The target was a lipocalin family protein from a Bdellovibrionales bacterium: MRTATVISLFIFSVLTAEADPMKTVDFVDVDKYLGSWYEVASIPQSFQKDCFCSRAEYSLREDGHLRVVNSCNKKSHQGKISIVEGYAKIIDKNTNSKLKVTFFWPFFGDYWIIGLDADYRYSVVSSPDRSTLWVLSRTPILDPRLLQMALDDAKRQGLNLTKLQFRSNDDCMYGN

The starting design was a 74-residue minibinder: NELEEKAKELVKKMAANVRKARENGIEMSPKEFMEFMFAKMEANDVLLEMTGGKLTLSDFEPVLYESIEEELAQ

Structure prediction before any mutation:
């Protein structure tokens, strides 16, 4: 009689602890969110760039999406202004706080508004995995009290701020 | 020339980013998204310089899409 050998493969799954799902703000008035936003702090990216005086400009498109124009001054505060354009779509119309942004359709990245000043003087933006963070301001220099409120919003959402860099926007030459 | 070579390098970089993102459907990771955005910003600078500033960014958009798609097809 032939004996059959059964080979069993056991796959060990490694369970990792994950942070609670990130929450976004309850509501964003899109019309109040349009216009200019200046980067006053961010978690730096690993790739090398010579960007200063970073700014985002948001406006409405004819299709109801948001036009996104990001710019920075290359190599100095007075350097040549470099620009990239894309668009954003709002995923949840009940809150308007979760957007998807593209610079090459149809590939999108997440733009989650996790903190927002009641008077729209600052915005705190991240990704669901907490790997990115921007503090945006209506002015190139944000009042230190408002900046601290923005940082507290980020901390409440479990962002690690040890790598956060603050931007000096003094003497920036901004284009139109 | 030097600008044409730089533009080709940036297209290859952006295409590699898109190729990697396709492994996840149509979602770019935060790293891929940021890398692509900055590469496109630099490509816009190169294209503006190559054309003496006579073309707009919206004029470049179809050309950039075509160049990336050609690179992806290889």
């Amino acid at each position: 009689m032939r004996t059959a050998t059964v080979i069993s493969l056991f796959i060990f799954s490694v369970l990792t602890a994950e942070a609670d799902p990130m929450k976004t703000v309850d509501f964003v008035d899109v019309d109040k969110y349009l216009g200019s936003w200046y980067e006053v702090a961010s978690i730096p990216q690993s790739f090398q760039k010579d960007c200063f005086c970073s700014r985002a400009e948001y406006s409405l498109r004819e299709d109801g999406h948001l036009r996104v124009v990001n710019s920075c001054n290359k190599k100095s505060h007075q350097g040549k202004i470099s620009i990239v354009e894309g668009y954003a779509k709002i995923i949840d119309k009940n809150t308007n706080s979760k957007l998807k942004v593209t610079f090459f359709w149809p590939f999108f990245g997440d733009y989650w508004i996790i903190g927002l000043d009641a008077d729209y003087r600052y915005s705190v933006v991240s990704s669901p995995d907490r790997s990115t963070l921007w503090v945006l301001s209506r002015t190139p220099i944000l009042d230190p009290r408002l900046l601290q409120m923005a940082l507290d919003d980020a901390k409440r959402q479990g962002l690690n701020l040890t790598k956060l860099q603050f931007r000096s926007n003094d003497d920036c030459m901004y284009g139109n | 020339n030097e600008l044409e070579e730089k533009a080709k390098e940036l297209v290859k970089k952006m295409a590699a980013n898109v190729r990697k993102a396709r492994e996840n459907g149509i979602e770019m990771s935060p790293k891929e998204f940021m890398e692509f955005m900055f590469a496109k910003m630099e490509a816009n600078d190169v294209l503006l310089e190559m054309t003496g500033g006579k073309l707009t960014l919206s004029d470049f958009e179809p050309v950039l899409y075509e160049s990336i798609e050609e690179e992806l097809a290889q």

The site combined a stretch of the target's β-strands, including S82, I83 and V84, with nearby loops. One loop carried F47, and another held the strongly aromatic run of F103, F104, W105, P106, F107 and F108. The binder laid its second helix across the strands, while its first and third helices and a connecting loop met the aromatic run.

All structures and binding outcomes here were predicted by computer, not measured. Each round made one change to the parent sequence, meaning the best design up to that point.

## Round 1: Y65R

Put simply, Y65R was predicted to make the binder stick to the target much less tightly. In the binder's third helix, Y65 had rested against the target's F104 and hydrogen-bonded to the backbone of W105. With arginine there, no reliable placement of the binder emerged. Arginine can donate hydrogen bonds, but its flexible, charged side chain was probably a poor substitute for a ring beside this aromatic loop.

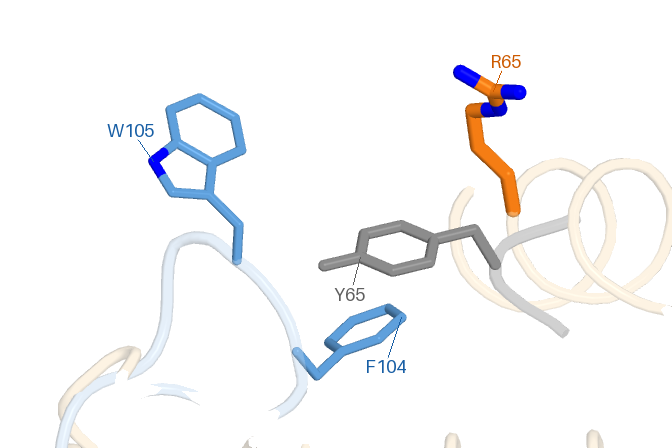
Y65R laid onto the parent's pose near the target's F104 and W105, with the old side chain in gray, the new one in orange and target residues in blue. In every panel, a dashed line is a polar contact in that particular model; the text counts only contacts that most of the models share.

## Round 2: L57K

L57K gave a binder that was likely far looser than the parent sequence, according to the prediction. L57, also in the third helix, had made a hydrophobic contact with the target's I83, and the lysine variant could not be docked with confidence. A plausible reason was the cost of bringing a charge, which prefers water, against a nonpolar side chain.

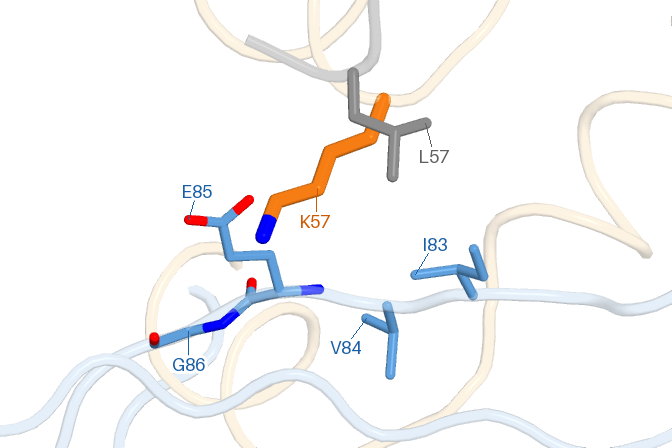
L57K laid onto the parent's pose, beside target residues I83 to G86.

## Round 3: E35F

For E35F, predicted binding to the target was much lower. E35, in the binder's second helix, had leaned on the target's F47. A second ring might have seemed a natural partner, yet the complex became too uncertain to read. The contacts did not explain why, though phenylalanine may have been too bulky or the glutamate useful at the water-facing edge.

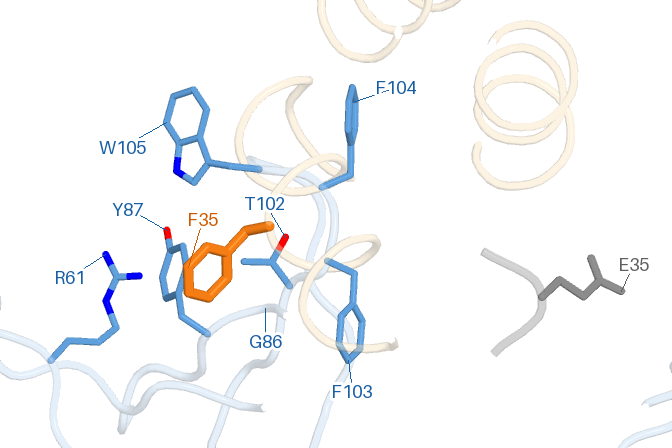
E35F laid onto the parent's pose, with target residues including R61, Y87 and F103 to W105.

## Round 4: M41S

The M41S variant, modelled in complex with the target, was seemingly a far weaker binder. M41 had reached from the second helix onto the target's strands, touching S71, S82, I83 and V84. Serine left no dependable pose. It was probably too short to cover the surface that methionine had filled.

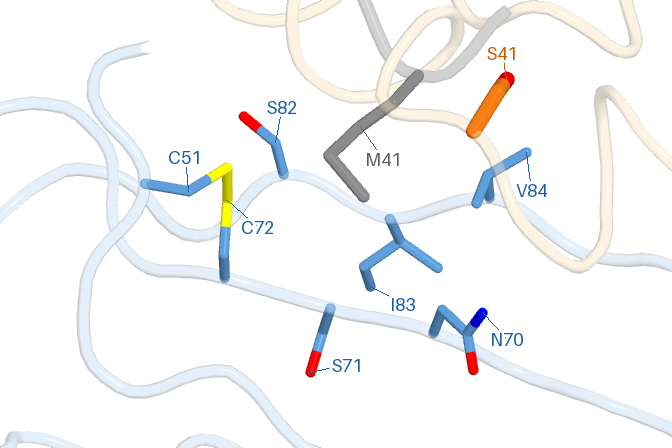
M41S laid onto the parent's pose, among target residues including S71, S82, I83 and V84.

## Round 5: M41Q

M41Q was predicted to loosen the binder's grip greatly. The binder settled in a different pose, where Q41 had no consistent contact with the target in place of methionine's packing on the strands. Glutamine has a similar reach but ends in a polar amide, which in this parent was apparently not enough to hold the original arrangement.

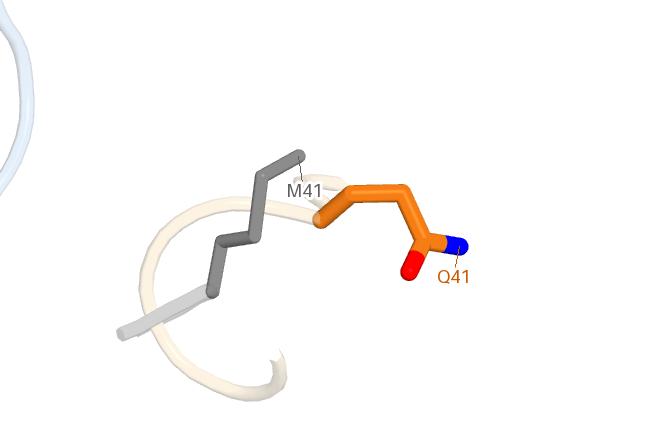
M41Q with the old binder laid onto the new pose, where no target residue is close enough to be drawn.

## Round 6: M28L

With M28L, the modelled binder was likely looser than the parent sequence. M28 sat in the loop between the binder's first two helices, lying against the target's F107 and sharing a backbone hydrogen bond with F108. Leucine kept the F107 contact but lost that bond, and the binder's I26 lost its own backbone bond to F108.

The binder's F33 gained a contact with the target's T102, and its E27 moved away from the like-charged D110, evidently without compensating. Leucine's branched shape may have seated the loop less well than flexible methionine.

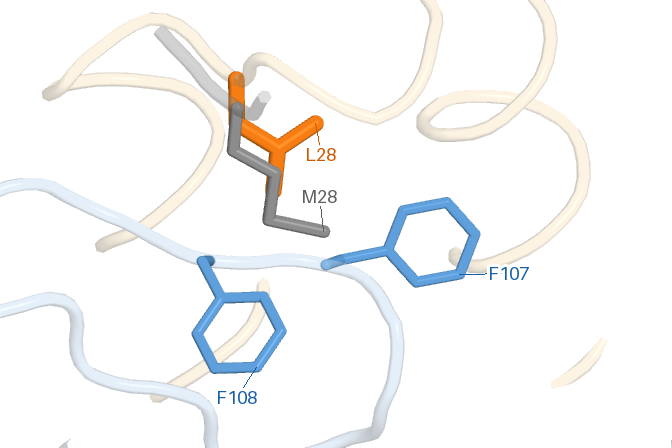
M28L beside the target's F107 and F108.

## Round 7: E61R

For E61R, computed binding was sharply lower. E61, in the third helix, had only grazed the target's F103, yet reversing its charge left the binder without a credible pose. So faint a contact could not account for that. The glutamate may have mattered to the binder's own fold or charge balance.

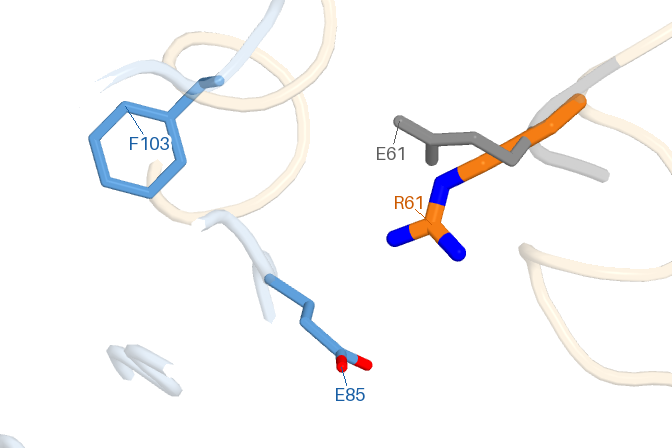
E61R laid onto the parent's pose, near the target's E85 and F103.

## Round 8: I26N

Modelled with the target, the I26N variant appeared to be a far stronger binder. In the binder's loop, asparagine kept isoleucine's contacts with the target's P106 and F107, although the backbone bond to F108 disappeared. The binder's F33 picked up T102, while its R22 left F107. Its E27 lost both a salt bridge to the target's K100 and the unfavorable approach to D110.

These contacts offered no clear explanation, especially as several of the same shifts had accompanied M28L. Asparagine tolerates backbone turns that β-branched isoleucine resists, so it may have let the loop adopt a more comfortable shape. I26N was carried forward into the parent sequence.

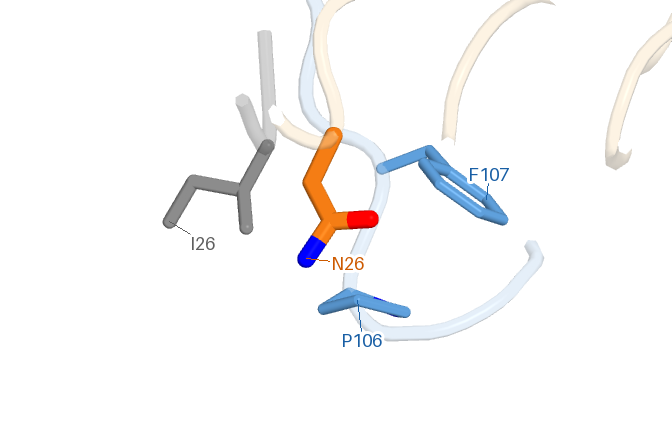
I26N beside the target's P106 and F107.

## Round 9: M41Q

On the new parent, M41Q was predicted to leave the binder sticking about as tightly as before. Glutamine gave up methionine's contact with the target's S71, but stayed against S82, I83 and V84 and added a hydrogen bond to S82.

This parent differed from the one in round 5 only by N26, so the effect of a change depended on a residue elsewhere in the binder. Perhaps a better-seated loop held the complex steady enough for the amide to find a partner. With no gain, M41 stayed.

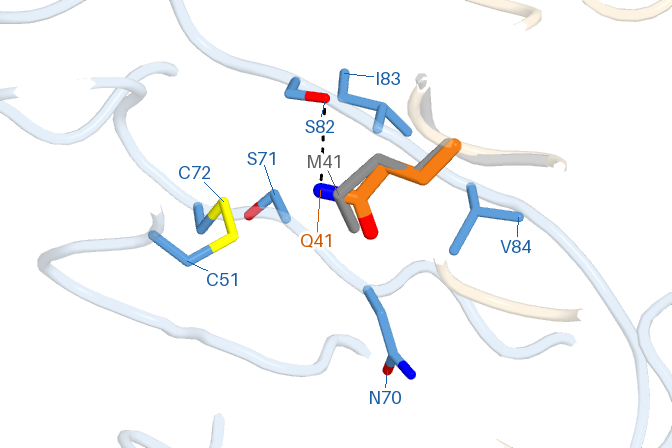
M41Q among target residues including S71, S82, I83 and V84.

## Round 10: K13Y

K13Y produced a binder predicted to be far looser than the parent sequence. K13, in the first helix, had made no lasting contact with the target, but with tyrosine there the binder had no trustworthy placement. No lost contact at this position explained it. Trading a charge for a large ring might have disturbed the binder's own helical packing.

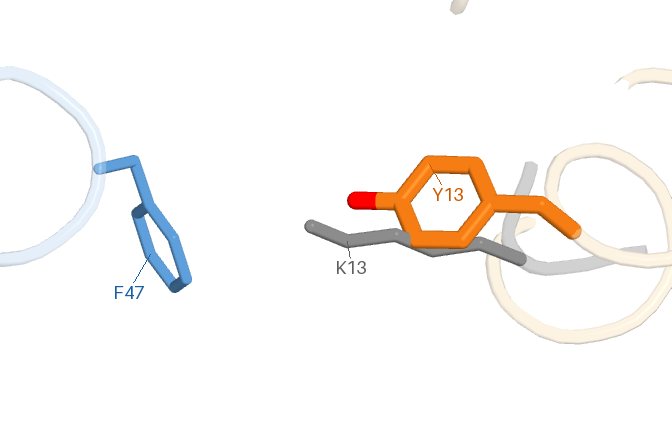
K13Y laid onto the parent's pose, with the target's F47.

## Round 11: N26V

For N26V, predicted binding fell steeply. Valine still touched the target's F107 but lost asparagine's contact with P106. A hydrogen bond gained between the binder's K40 and the backbone of the target's E85 did not rescue it.

Losing P106 was unlikely to be the whole story, since isoleucine had touched it and also trailed asparagine by a wide margin. Valine and isoleucine are both hydrophobic and β-branched, which supported the idea that this loop position preferred a polar, turn-friendly residue.

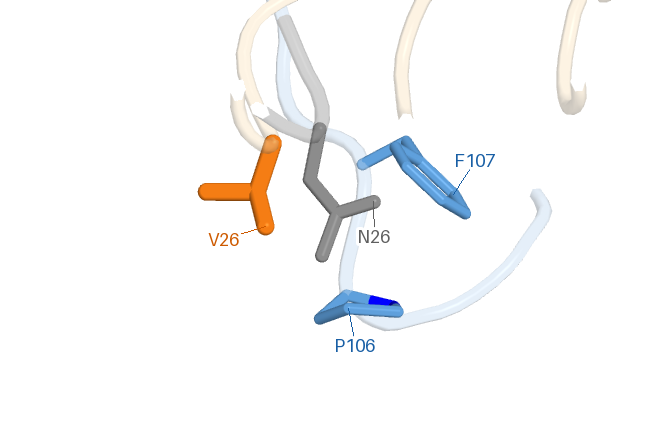
N26V next to the target's P106 and F107.

## Round 12: M37K

The modelled M37K variant seemed about as good a binder as the parent sequence. Like methionine, lysine reached from the second helix to the target's V84 and F103, though the binder's M41 slipped off S71. Lysine's hydrocarbon stem probably stood in for methionine while its charged tip stayed within reach of water. M37 was retained.

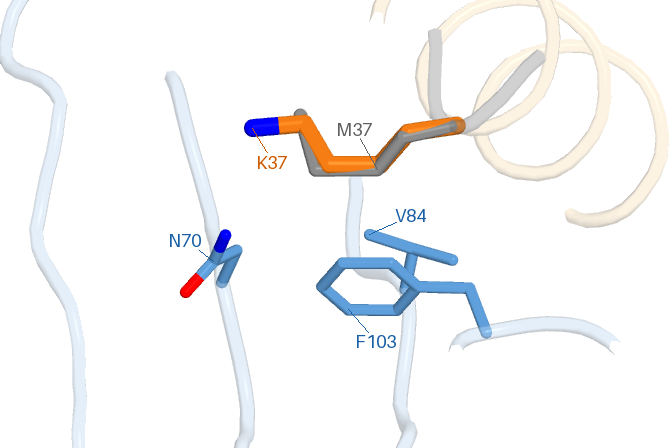
M37K with the target's N70, V84 and F103.

## Round 13: L57I

In short, L57I left the binder's predicted hold on the target essentially unchanged. Isoleucine met the target's I83 as leucine had, and the binder's R22 regained its contact with F107. Taken with L57K in the earlier parent, this suggested that nonpolar character mattered more here than exact branching. The parent sequence kept leucine.

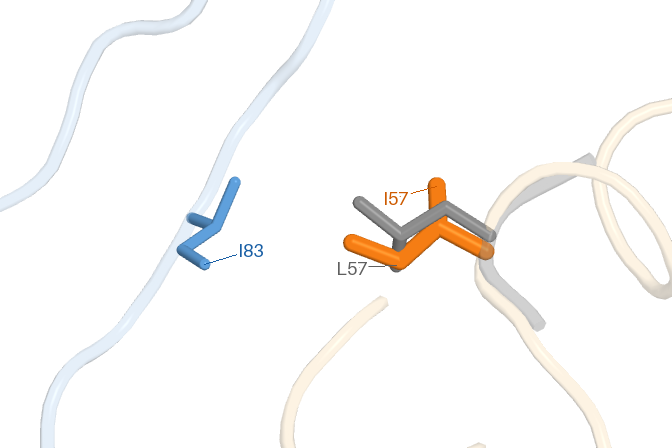
L57I beside the target's I83.

## Round 14: F38D

F38D was likely far looser than the parent sequence in the prediction. From the second helix, F38 had covered the target's F47, Q48 and C51, and with aspartate no convincing complex formed. A short, charged side chain presumably could not replace the broad ring, and would have been costly to bury against F47.

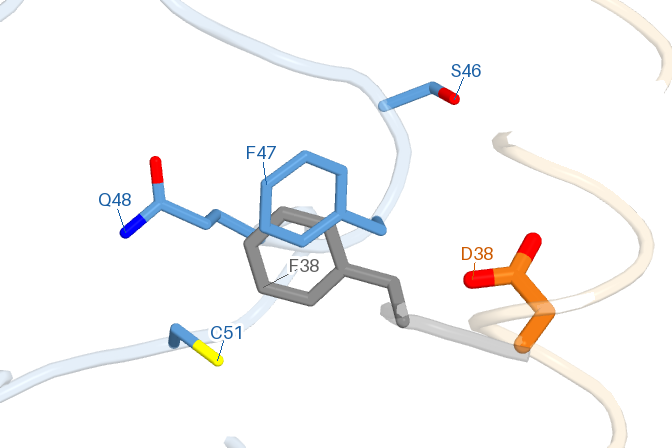
F38D laid onto the parent's pose, facing the target's S46, F47, Q48 and C51.

## Round 15: N44Y

For N44Y, predicted binding to the target was higher. N44, in the second helix, had hydrogen-bonded to the backbone of the target's I83, whereas tyrosine packed against that residue. Elsewhere, the binder's M41 reached C72, its R22 returned to F107, and its K40 bonded to the backbone of E85.

The R22 and K40 contacts had each appeared before without improvement, so the ring's cover of hydrophobic I83, perhaps helped by the wider reach of M41, was the likelier explanation. N44Y was kept.

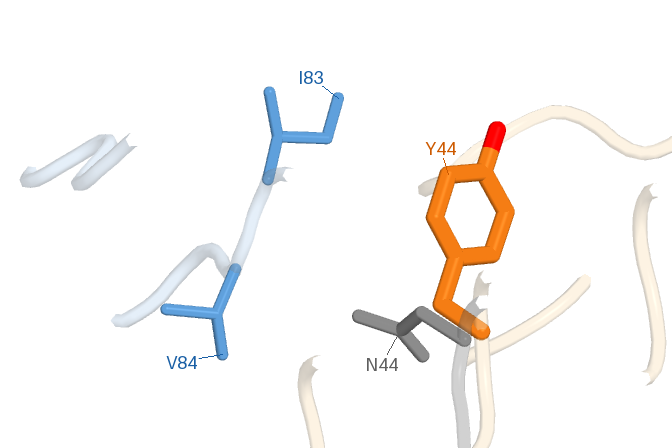
N44Y beside the target's I83 and V84.

## What the predictions favored

The best design carried I26N and N44Y, and was predicted to bind far better than the start, with a confidently modelled interface: NELEEKAKELVKKMAANVRKARENGNEMSPKEFMEFMFAKMEAYDVLLEMTGGKLTLSDFEPVLYESIEEELAQ

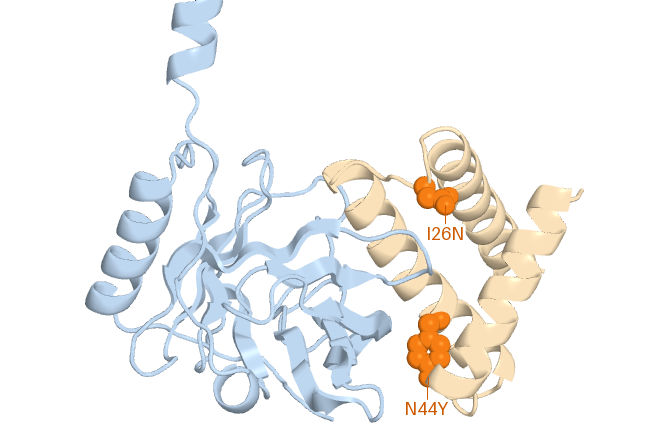
The whole final complex, with the target in pale blue, the binder in pale orange and the side chains that differ from the start as orange spheres.

Around the target's aromatic loop, the predictions favored the binder's Y65 against F104 and W105, flexible M28 against F107, and asparagine rather than a β-branched hydrophobe at 26. The binder's V18, F33, F36 and I68 also lined this region, though they were never varied.

Along the target's strands, they favored tyrosine at binder position 44 and leucine or isoleucine at 57, both against I83. Positions 37 and 41 suited long side chains, with lysine at 37 and glutamine at 41 each tolerated alongside N26. Near the target's F47, the binder's F38 supplied an aromatic ring worth keeping.

The changes to avoid were a charge at 38, 57 or 65 and a side chain as short as serine at 41. The predictions also argued against new rings at 13 or 35 and a charge reversal at 61, even though K13 and E61 had little or no direct contact with the target.